Editing an antibody Fv against cytochrome b5

The target is cytochrome b5 from Lactobacillaceae: MSEKNLTLDELKKYNGQDGNPAYVAVDGVIYDVTNVEPWAGGKHHGHTAGGDMSEEITHAPHKKTVLPKLPVVGKLVK

The starting Fv, with each chain numbered sequentially: VH: QVQLVQSGAEVKKPGASVKVSCKASGYDFTLFAMHWVRQAPGQGLEWMGRIFISPASAKYAPRLQDRVTMTRDTSTSTVYMELSSLRSEDTAVYYCARDARPSVSPEWNLDYWGQGTTVTVSS VL: DVVMTQSPLSLPVTLGQPASISCKSSQSLVNGVGEIMLNWFQQRPGQSPRRLIYKVSDRDSGVPDRFSGSGSGTDFTLKISRVEAEDVGVYYCMQIKKDPWTFGQGTRLEIK

A model of the two together, with the target as the first chain:
């Protein structure tokens, strides 16, 4: 398995729309959330997929307990 | 070893409902969506919809949306598909199939299928 | 809905000879990250469908290398280089880019 290291701009494409995978970054680690609702979403949920949700997850501790179970895609890079 | 085991065959009259179960084992049930696909005798495959497990969230094919409900029970690792207002054209084999997540890995959708459940609707 | 059209619908083949199955989609299956959202399934008589090929050309685990897939955007081909008796069955292409997911009509492969 190859790691996929993405910039924030590249990560935006992984938004769960039109057959795209859904990825989120948390604390520099990119996770695949394609099969995990509600993290896969459209414009109304855009900041939950295809973005860095490190800040948002501090307010959703139940989502933190899910992260270790999810596939790691790679790292968020500059 | 991933396994999807479905409930047994059903015979129903028009206007009734049927509820088919699919018990999953060999993987973390909450991390994969489950799809339902049916096949009328001598016919091709028709996608019916999918259910995300945690939290439960389902999306259905528009042609069936008014009659199909998909649910799950995480304590038994089981998904259910219920089809109401049955018609003779609903006679088919009904399959559950696991959604492999798109990722950097080569695993993709519908990688494991249940054995199928025959539903016969006859007057 | 995305319409998937297979040809031929019936394919009699002599053992050991090649087979080729066409699948065409009514719209592009390329997603926003450049992946092509087309799978092939095999259904042997009396059995559940089995995933054969994903992402147009990637063979699933345990699929013999005599099976190969190719294509782009809207036109796809499944090839079997040398047909064996165990290859009898119906082959389906399926798109997973857009809901509802849709299958081709199926191609029945038979030994002549």
């Amino acid at each position: 398995m190859s790691e996929k290291n993405l910039t924030l701009d590249e990560l935006k494409k992984y938004n769960g729309q039109d057959g795209n995978p859904a990825y989120v970054a948390v604390d520099g680690v990119i996770y695949d959330v394609t099969n995990v609702e509600p993290w896969a979403g459209g414009k109304h949920h855009g900041h939950t997929a295809g973005g860095d949700m490190s800040e948002e997850i501090t307010h959703a501790p139940h989502k933190k307990t899910v992260l270790p179970k999810l596939p790691v895609v790679g790292k968020l890079v500059k | 070893q991933v396994q999807l085991v479905q409930s047994g065959a059903e015979v129903k009259k028009p206007g009734a409902s049927v509820k088919v179960s699919c018990k999953a084992s060999g993987y973390d049930f909450t991390l994969f969506a489950m799809h339902w696909v049916r096949q009328a005798p001598g016919q091709g495959l028709e996608w019916m919809g999918r259910i995300f497990i945690s939290p439960a969230s389902a999306k259905y094919a528009p042609r069936l949306q008014d009659r199909v409900t998909m649910t799950r029970d995480t304590s038994t690792s089981t998904v259910y598909m219920e089809l109401s207002s049955l018609r003779s054209e609903d006679t088919a084999v009904y399959y559950c199939a696991r959604d492999a997540r798109p990722s950097v890995s080569p695993e993709w959708n519908l990688d494991y299928w249940g054995q199928g459940t025959t539903v016969t609707v006859s007057s | 809905d995305v319409v998937m059209t297979q040809s031929p619908l019936s394919l009699p083949v002599t053992l050991g000879q090649p087979a080729s199955i066409s699948c065409k989609s009514s719209q592009s299956l390329v997603n926003g990250v450049g992946e092509i959202m087309l799978n092939w399934f095999q259904q042997r008589p009396g059995q559940s469908p089995r995933r054969l090929i994903y992402k147009v050309s990637d063979r699933d685990s345990g699929v013999p290398d005599r099976f190969s897939g190719s294509g782009s955007g809207t036109d796809f081909t499944l090839k079997i280089s040398r047909v064996e008796a165990e290859d009898v069955g119906v082959y389906y292409c399926m798109q997973i880019k857009k809901d509802p997911w849709t299958f081709g009509q199926g191609t029945r492969l038979e030994i002549k």

All structures and changes in binding described here come from prediction, not measurement.

The first candidate, VH L31S/P55F, performs about as well as the start in silico. In CDR-H2, Phe55 extends the proline's contact with target Glu37 to Val36 and Pro38, while in CDR-H1 the short Ser31 gives up most of the leucine's contact with target Lys69. Gain and loss may cancel, and the start remains the working design.

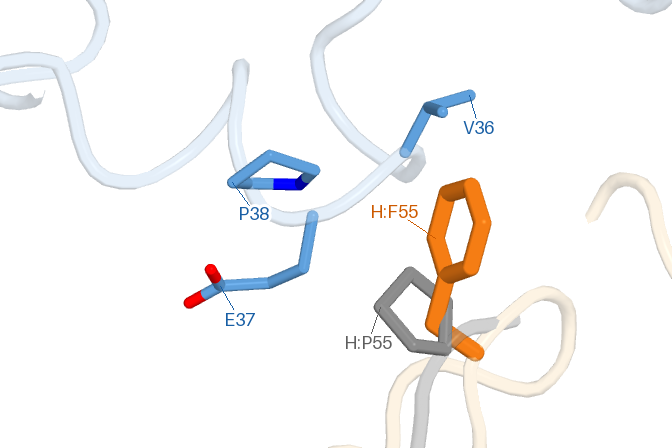
VH P55F, with the old side chain in gray, the new in orange, and target Val36, Glu37 and Pro38 in blue. These views use one predicted model apiece and draw its polar contacts as dashes; the description keeps to bonds found in a majority of the models.

With VL G32T/I96Y, predicted affinity is lower. In the working design, the Gly32 backbone in CDR-L1 hydrogen-bonds to target Asn20, and Ile96 grazes target Gly19. The candidate cannot be placed reliably, so crowding by the larger side chains is only a possible explanation. Neither edit is kept.

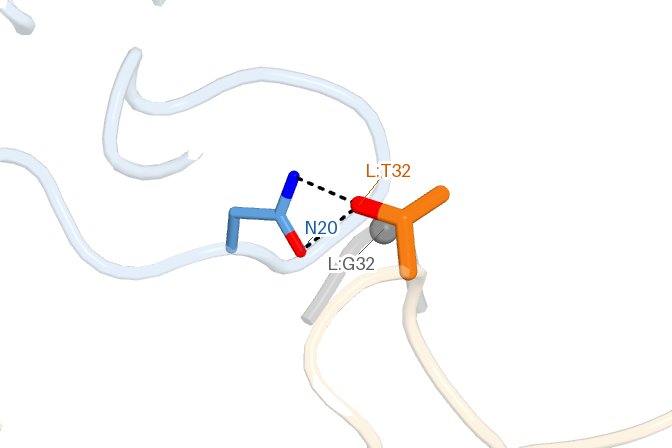
VL G32T beside target Asn20.

VL N31A/V33I underperforms in silico and is set aside. Asn31 rests against target Gly19 and hydrogen-bonds to its backbone, while Val33 lies against target Lys13 and Tyr14. The new contacts are uncertain, but an alanine side chain cannot form that hydrogen bond, a plausible cost.

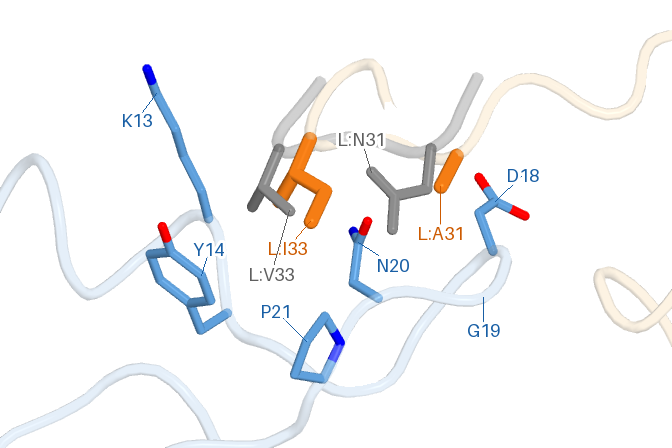
VL N31A/V33I with target Lys13, Tyr14 and Asp18 through Pro21.

Combining VH D28W/R101I with VL V33M/I96S lowers predicted affinity. The edits replace VH Arg101, which sits against target Asp32 and Pro71, along with VL Val33 and residues at the fringe of the interface. No dependable model of the complex emerges to apportion the loss, and all four are dropped.

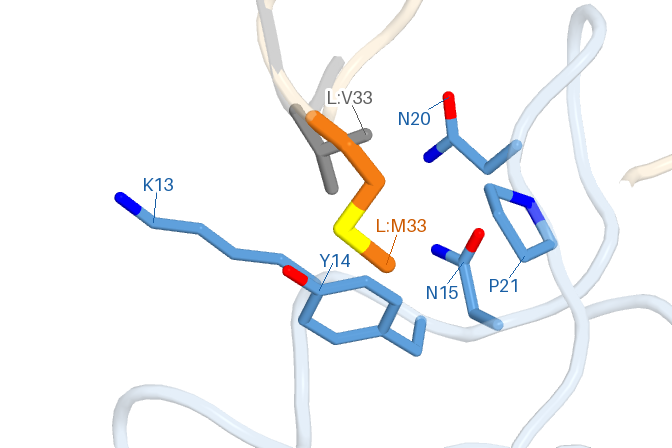
VL V33M, laid onto the earlier design's pose, near target Lys13, Tyr14 and Asn20.

VH L31M/D99N outperforms the working design in silico. Where Leu31 met only target Lys69, Met31 also reaches Val36, Val66 and Leu70, a nonpolar patch that should suit a long, flexible side chain. In CDR-H3, Asn99 still hydrogen-bonds to target Asn35 and now nestles against it. The VH Ala33 backbone gains a hydrogen bond to that asparagine too, though VL Met37 loses contact with target Gly19. Either edit could be responsible, and both enter the working design.

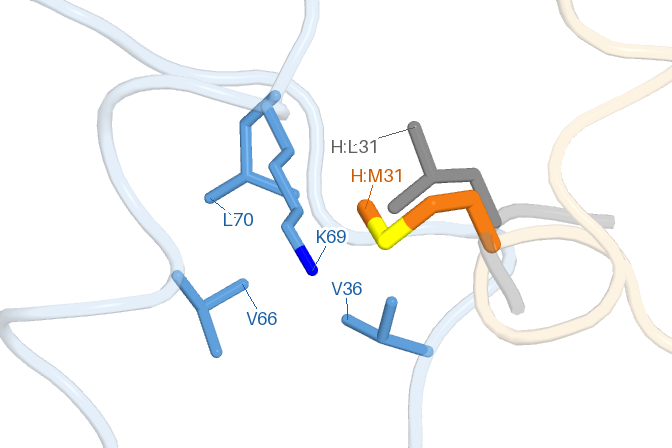
VH L31M among target Val36, Val66, Lys69 and Leu70.

For VH P55L with VL V33A/E35V/I96T, predicted affinity is far lower. Beforehand, VH Pro55 contacts target Glu37 and VL Val33 contacts target Tyr14 and Pro21, while the other edited residues only skim the surface. Alanine may cover that patch poorly, but the candidate's placement is too uncertain to tell. The edits are discarded.

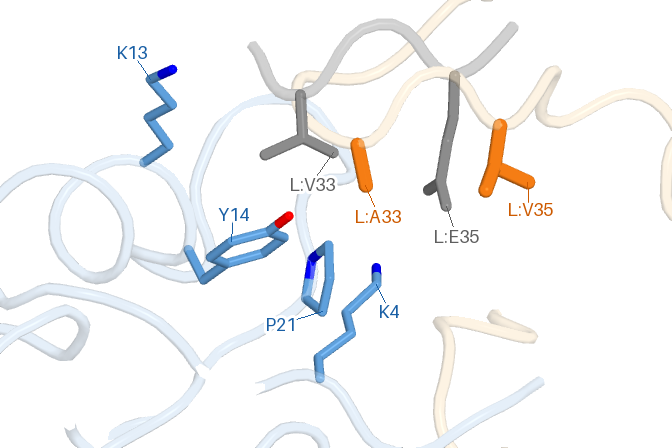
VL V33A/E35V with target Lys4, Lys13, Tyr14 and Pro21.

VL N31V/G32V underperforms by a wide margin in silico and is not kept. It alters the neighboring residues that hydrogen-bond to target Gly19 and Asn20, and yields no trustworthy structure. Valine has no polar side-chain group to replace the amide, and its branching near the backbone may restrict a loop shape that glycine allows.

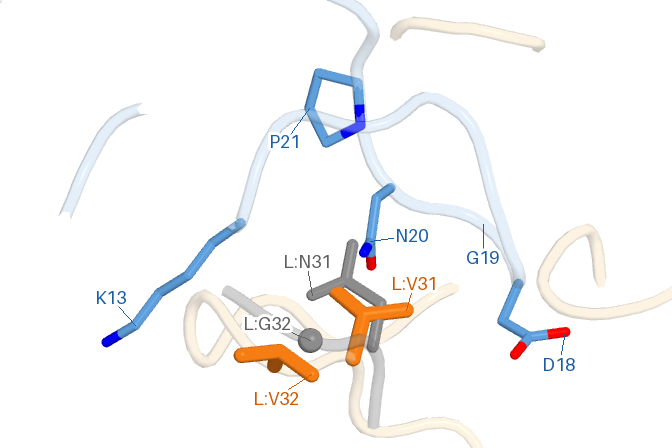
VL N31V/G32V, superimposed on the earlier design's pose, beside target Asp18 through Pro21.

Pairing VH A33S with VL E35D gives lower predicted affinity. Ser33 loses the alanine's backbone hydrogen bond to target Asn35, the shorter Asp35 on VL loses a faint contact with target Pro21, and VH Phe52 comes away from target Val36. Even an added hydroxyl may disturb the fit here, although the edits are not separated. Both are left behind.

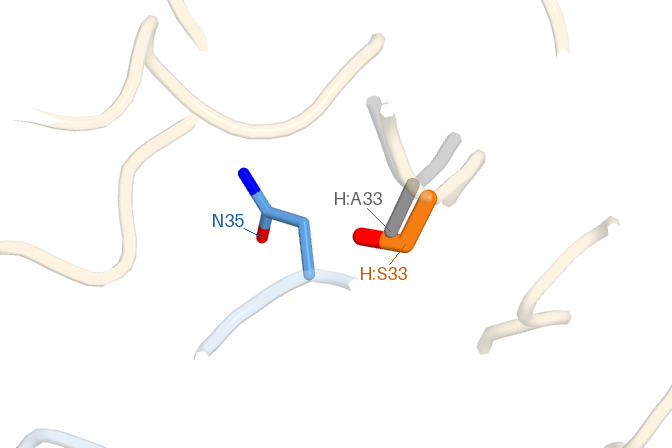
VH A33S next to target Asn35.

VH M31W/F32H/P106F with VL V33W heavily underperforms in silico. Tryptophans replace VH Met31 in the nonpolar patch and VL Val33 against target Tyr14 and Pro21, whereas VH Phe32 and Pro106 had little or no contact. Excess bulk is a reasonable guess, with no reliable structure to check it against. The working design stands.

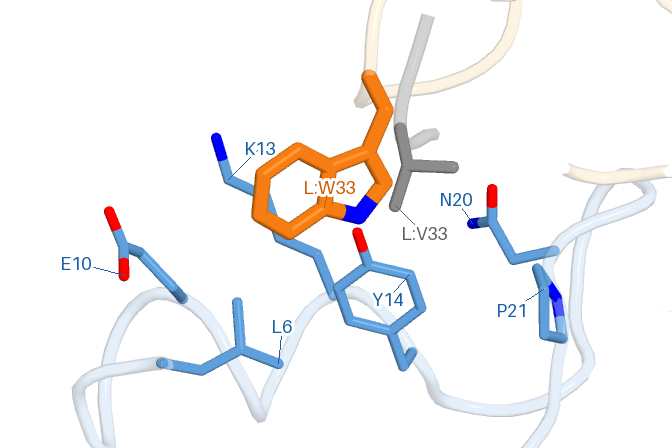
VL V33W with target Lys13, Tyr14, Asn20 and Pro21.

VH S54G with VL G32N leaves predicted affinity about level. Gly54 sheds a marginal contact with target Glu37, while Asn32 preserves the backbone hydrogen bond to target Asn20 and adds packing against it. Glycine therefore seems dispensable at VL 32, and the earlier threonine and valine may have suffered from their branching or their partner edits. Neither edit is adopted.

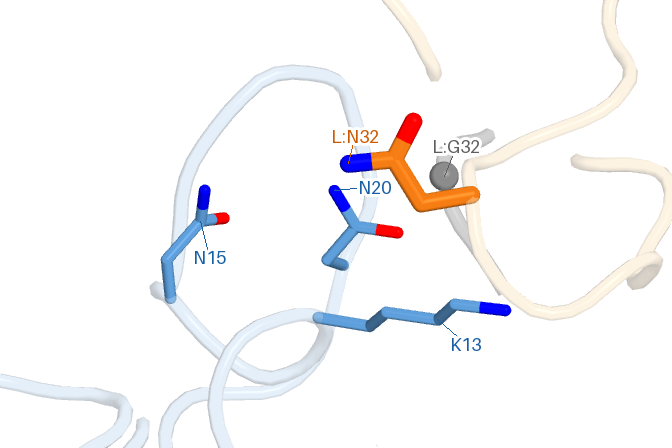
VL G32N near target Lys13, Asn15 and Asn20.

With VH S54D and VL I36T, predicted affinity is higher, and both are carried forward. Ser54 only brushed target Glu37, and neither Asp54 nor the old or new residue at VL 36 touches the target consistently. VH Pro55 gains contact with target Pro38, which could reflect a loop adjustment, but the edited residues' own contacts do not explain the result.

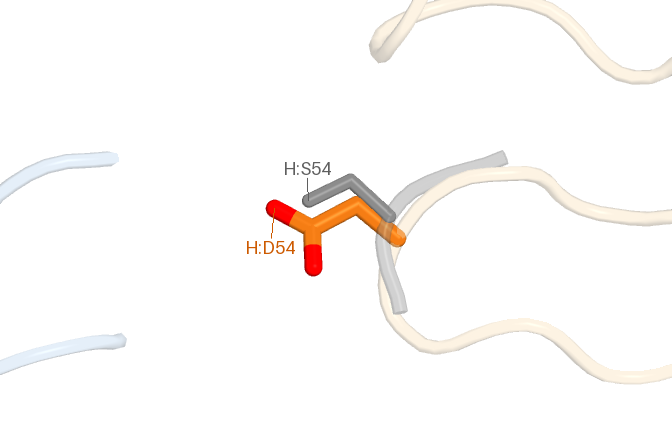
VH S54D, with no target residue close enough to draw.

VH N99D/S105Y/L110M with VL V33P outperforms the working design in silico. Unlike Ser105, Tyr105 in CDR-H3 reaches the target, lying against its Met1 and Pro71 and hydrogen-bonding to the backbone of its Val72. VL Pro33 retains the valine's contacts with target Lys13 and Tyr14 and adds Asn20. The restored VH Asp99 still hydrogen-bonds to target Asn35, and VH 110 stays out of contact. Elsewhere, VH Trp108 gains packing against target Pro71, and VL Lys97 against target Asp18. The tyrosine is a likely contributor, though not isolated, and all four edits are kept.

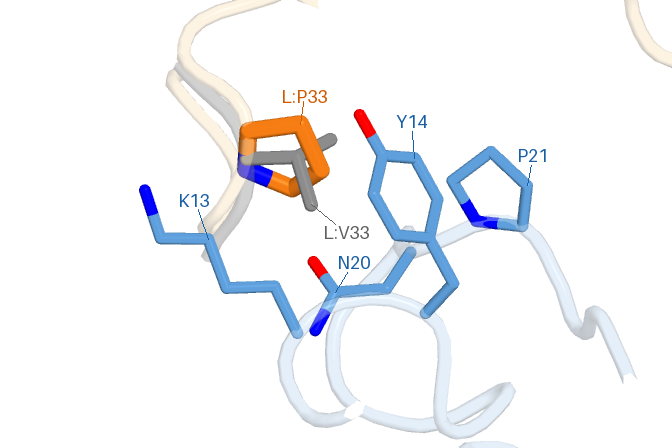
VL V33P with target Lys13, Tyr14, Asn20 and Pro21.

VH F32Q with VL N31S sharply lowers predicted affinity and is rejected. Phe32 had only a glancing contact with target Asn35, whereas Asn31 held the backbone of target Gly19. The new arrangement is unresolved, but serine may be too short for that hydrogen bond, consistent with the losses when alanine or valine replaced the amide.

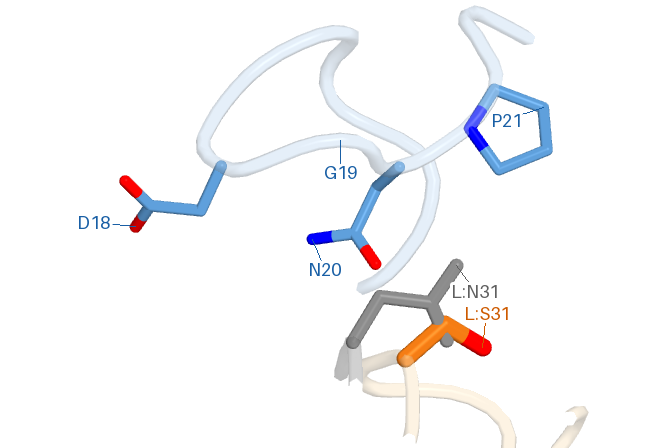
VL N31S beside target Asp18, Gly19, Asn20 and Pro21.

VH V104Y with VL K97H also greatly underperforms in silico. Val104 lightly touched target Met1, Ser2 and Val72, while Lys97 in CDR-L3 lay against target Asp18 and shared a backbone-to-backbone hydrogen bond with target Gly19. A tyrosine ring might crowd the target's N-terminus, but no convincing pose confirms this. Both edits are dropped.

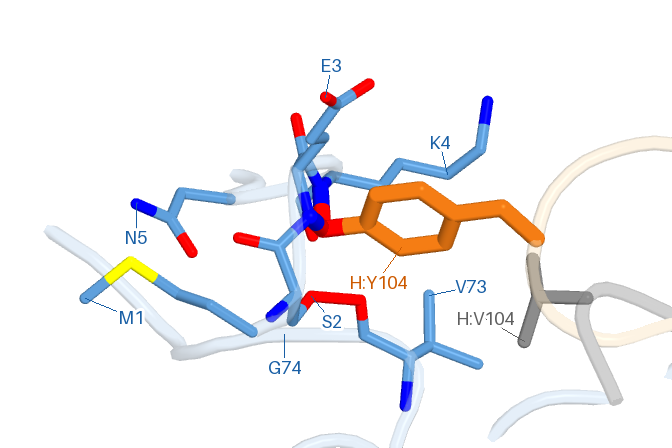
VH V104Y near target Met1 through Asn5, Val73 and Gly74.

When VL K97H accompanies VH T30I instead, predicted affinity is lower. His97 keeps the lysine's contacts and adds a hydrogen bond to the backbone of target Asp18. Ile30 grazes target Val36, as threonine did, and now Lys69, while VH Pro55 gains contact with target Glu37. These contacts do not account for the loss, though histidine's weaker positive charge may matter beside an aspartate. The working design is unchanged.

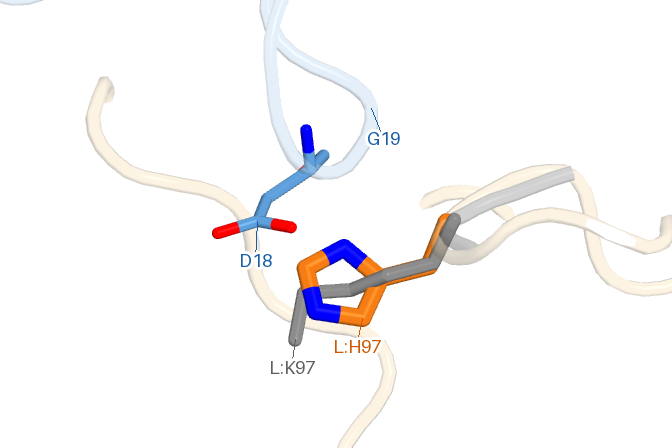
VL K97H with target Asp18 and Gly19.

VH D54S/Y105N underperforms in silico and is not adopted. Asn105 still meets target Pro71 but loses the tyrosine's packing against target Met1 and its hydrogen bond to target Val72. Ser54 loses the aspartate's light contact with target Trp39. The shorter reach at 105 is a plausible cause, although undoing S54D may contribute.

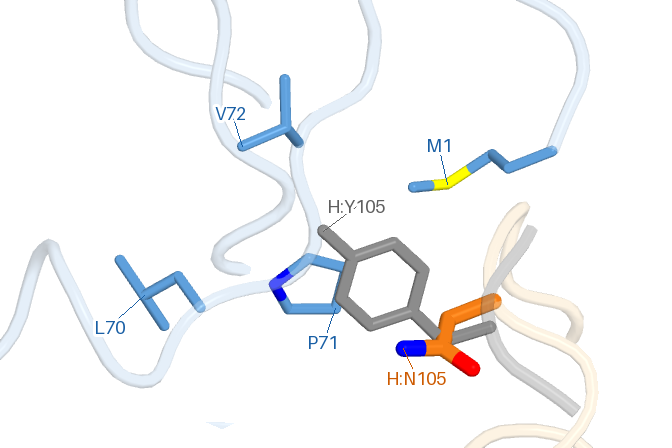
VH Y105N with target Met1, Leu70, Pro71 and Val72.

The best design overall carries VH L31M/S54D/S105Y/L110M and VL V33P/I36T. Its predicted affinity is far higher than that of the start, and its interface is modelled with confidence.

Its sequence: VH: QVQLVQSGAEVKKPGASVKVSCKASGYDFTMFAMHWVRQAPGQGLEWMGRIFIDPASAKYAPRLQDRVTMTRDTSTSTVYMELSSLRSEDTAVYYCARDARPSVYPEWNMDYWGQGTTVTVSS VL: DVVMTQSPLSLPVTLGQPASISCKSSQSLVNGPGETMLNWFQQRPGQSPRRLIYKVSDRDSGVPDRFSGSGSGTDFTLKISRVEAEDVGVYYCMQIKKDPWTFGQGTRLEIK

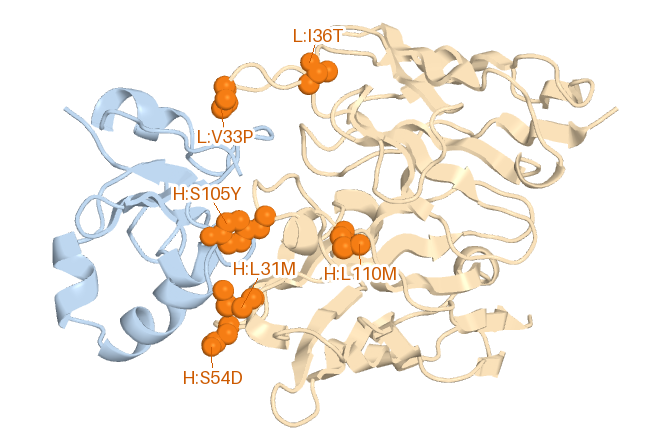
The final complex, with the target pale blue, the binder pale orange and side chains that differ from the start as orange spheres.

On VH, the predictions favor a flexible nonpolar side chain such as methionine at 31, against target Val36, Val66, Lys69 and Leu70. They favor tyrosine at 105, joining VH Trp108 at target Pro71 and hydrogen-bonding to target Val72. Target Asn35 is served by the VH Ala33 backbone and by aspartate or asparagine at VH 99. VH Phe52 and Pro55 cover the helix around target Pro38, and VH Asp28 forms a salt bridge with target Lys69.

On VL, the predictions favor preserving the hydrogen bonds to the target loop at Gly19 and Asn20, with asparagine at 31 and glycine or asparagine at 32. Proline at VL 33 fits against target Lys13 and Tyr14. Lysines at VL 97 and 98 suit target Asp18, the latter through a salt bridge.

The predictions discourage replacing VL Asn31 or Lys97, placing threonine or valine at VL 32, and adding large aromatic rings at VH 31, VH 104 or VL 33. Because every candidate combines edits, each of these single-position preferences remains an inference.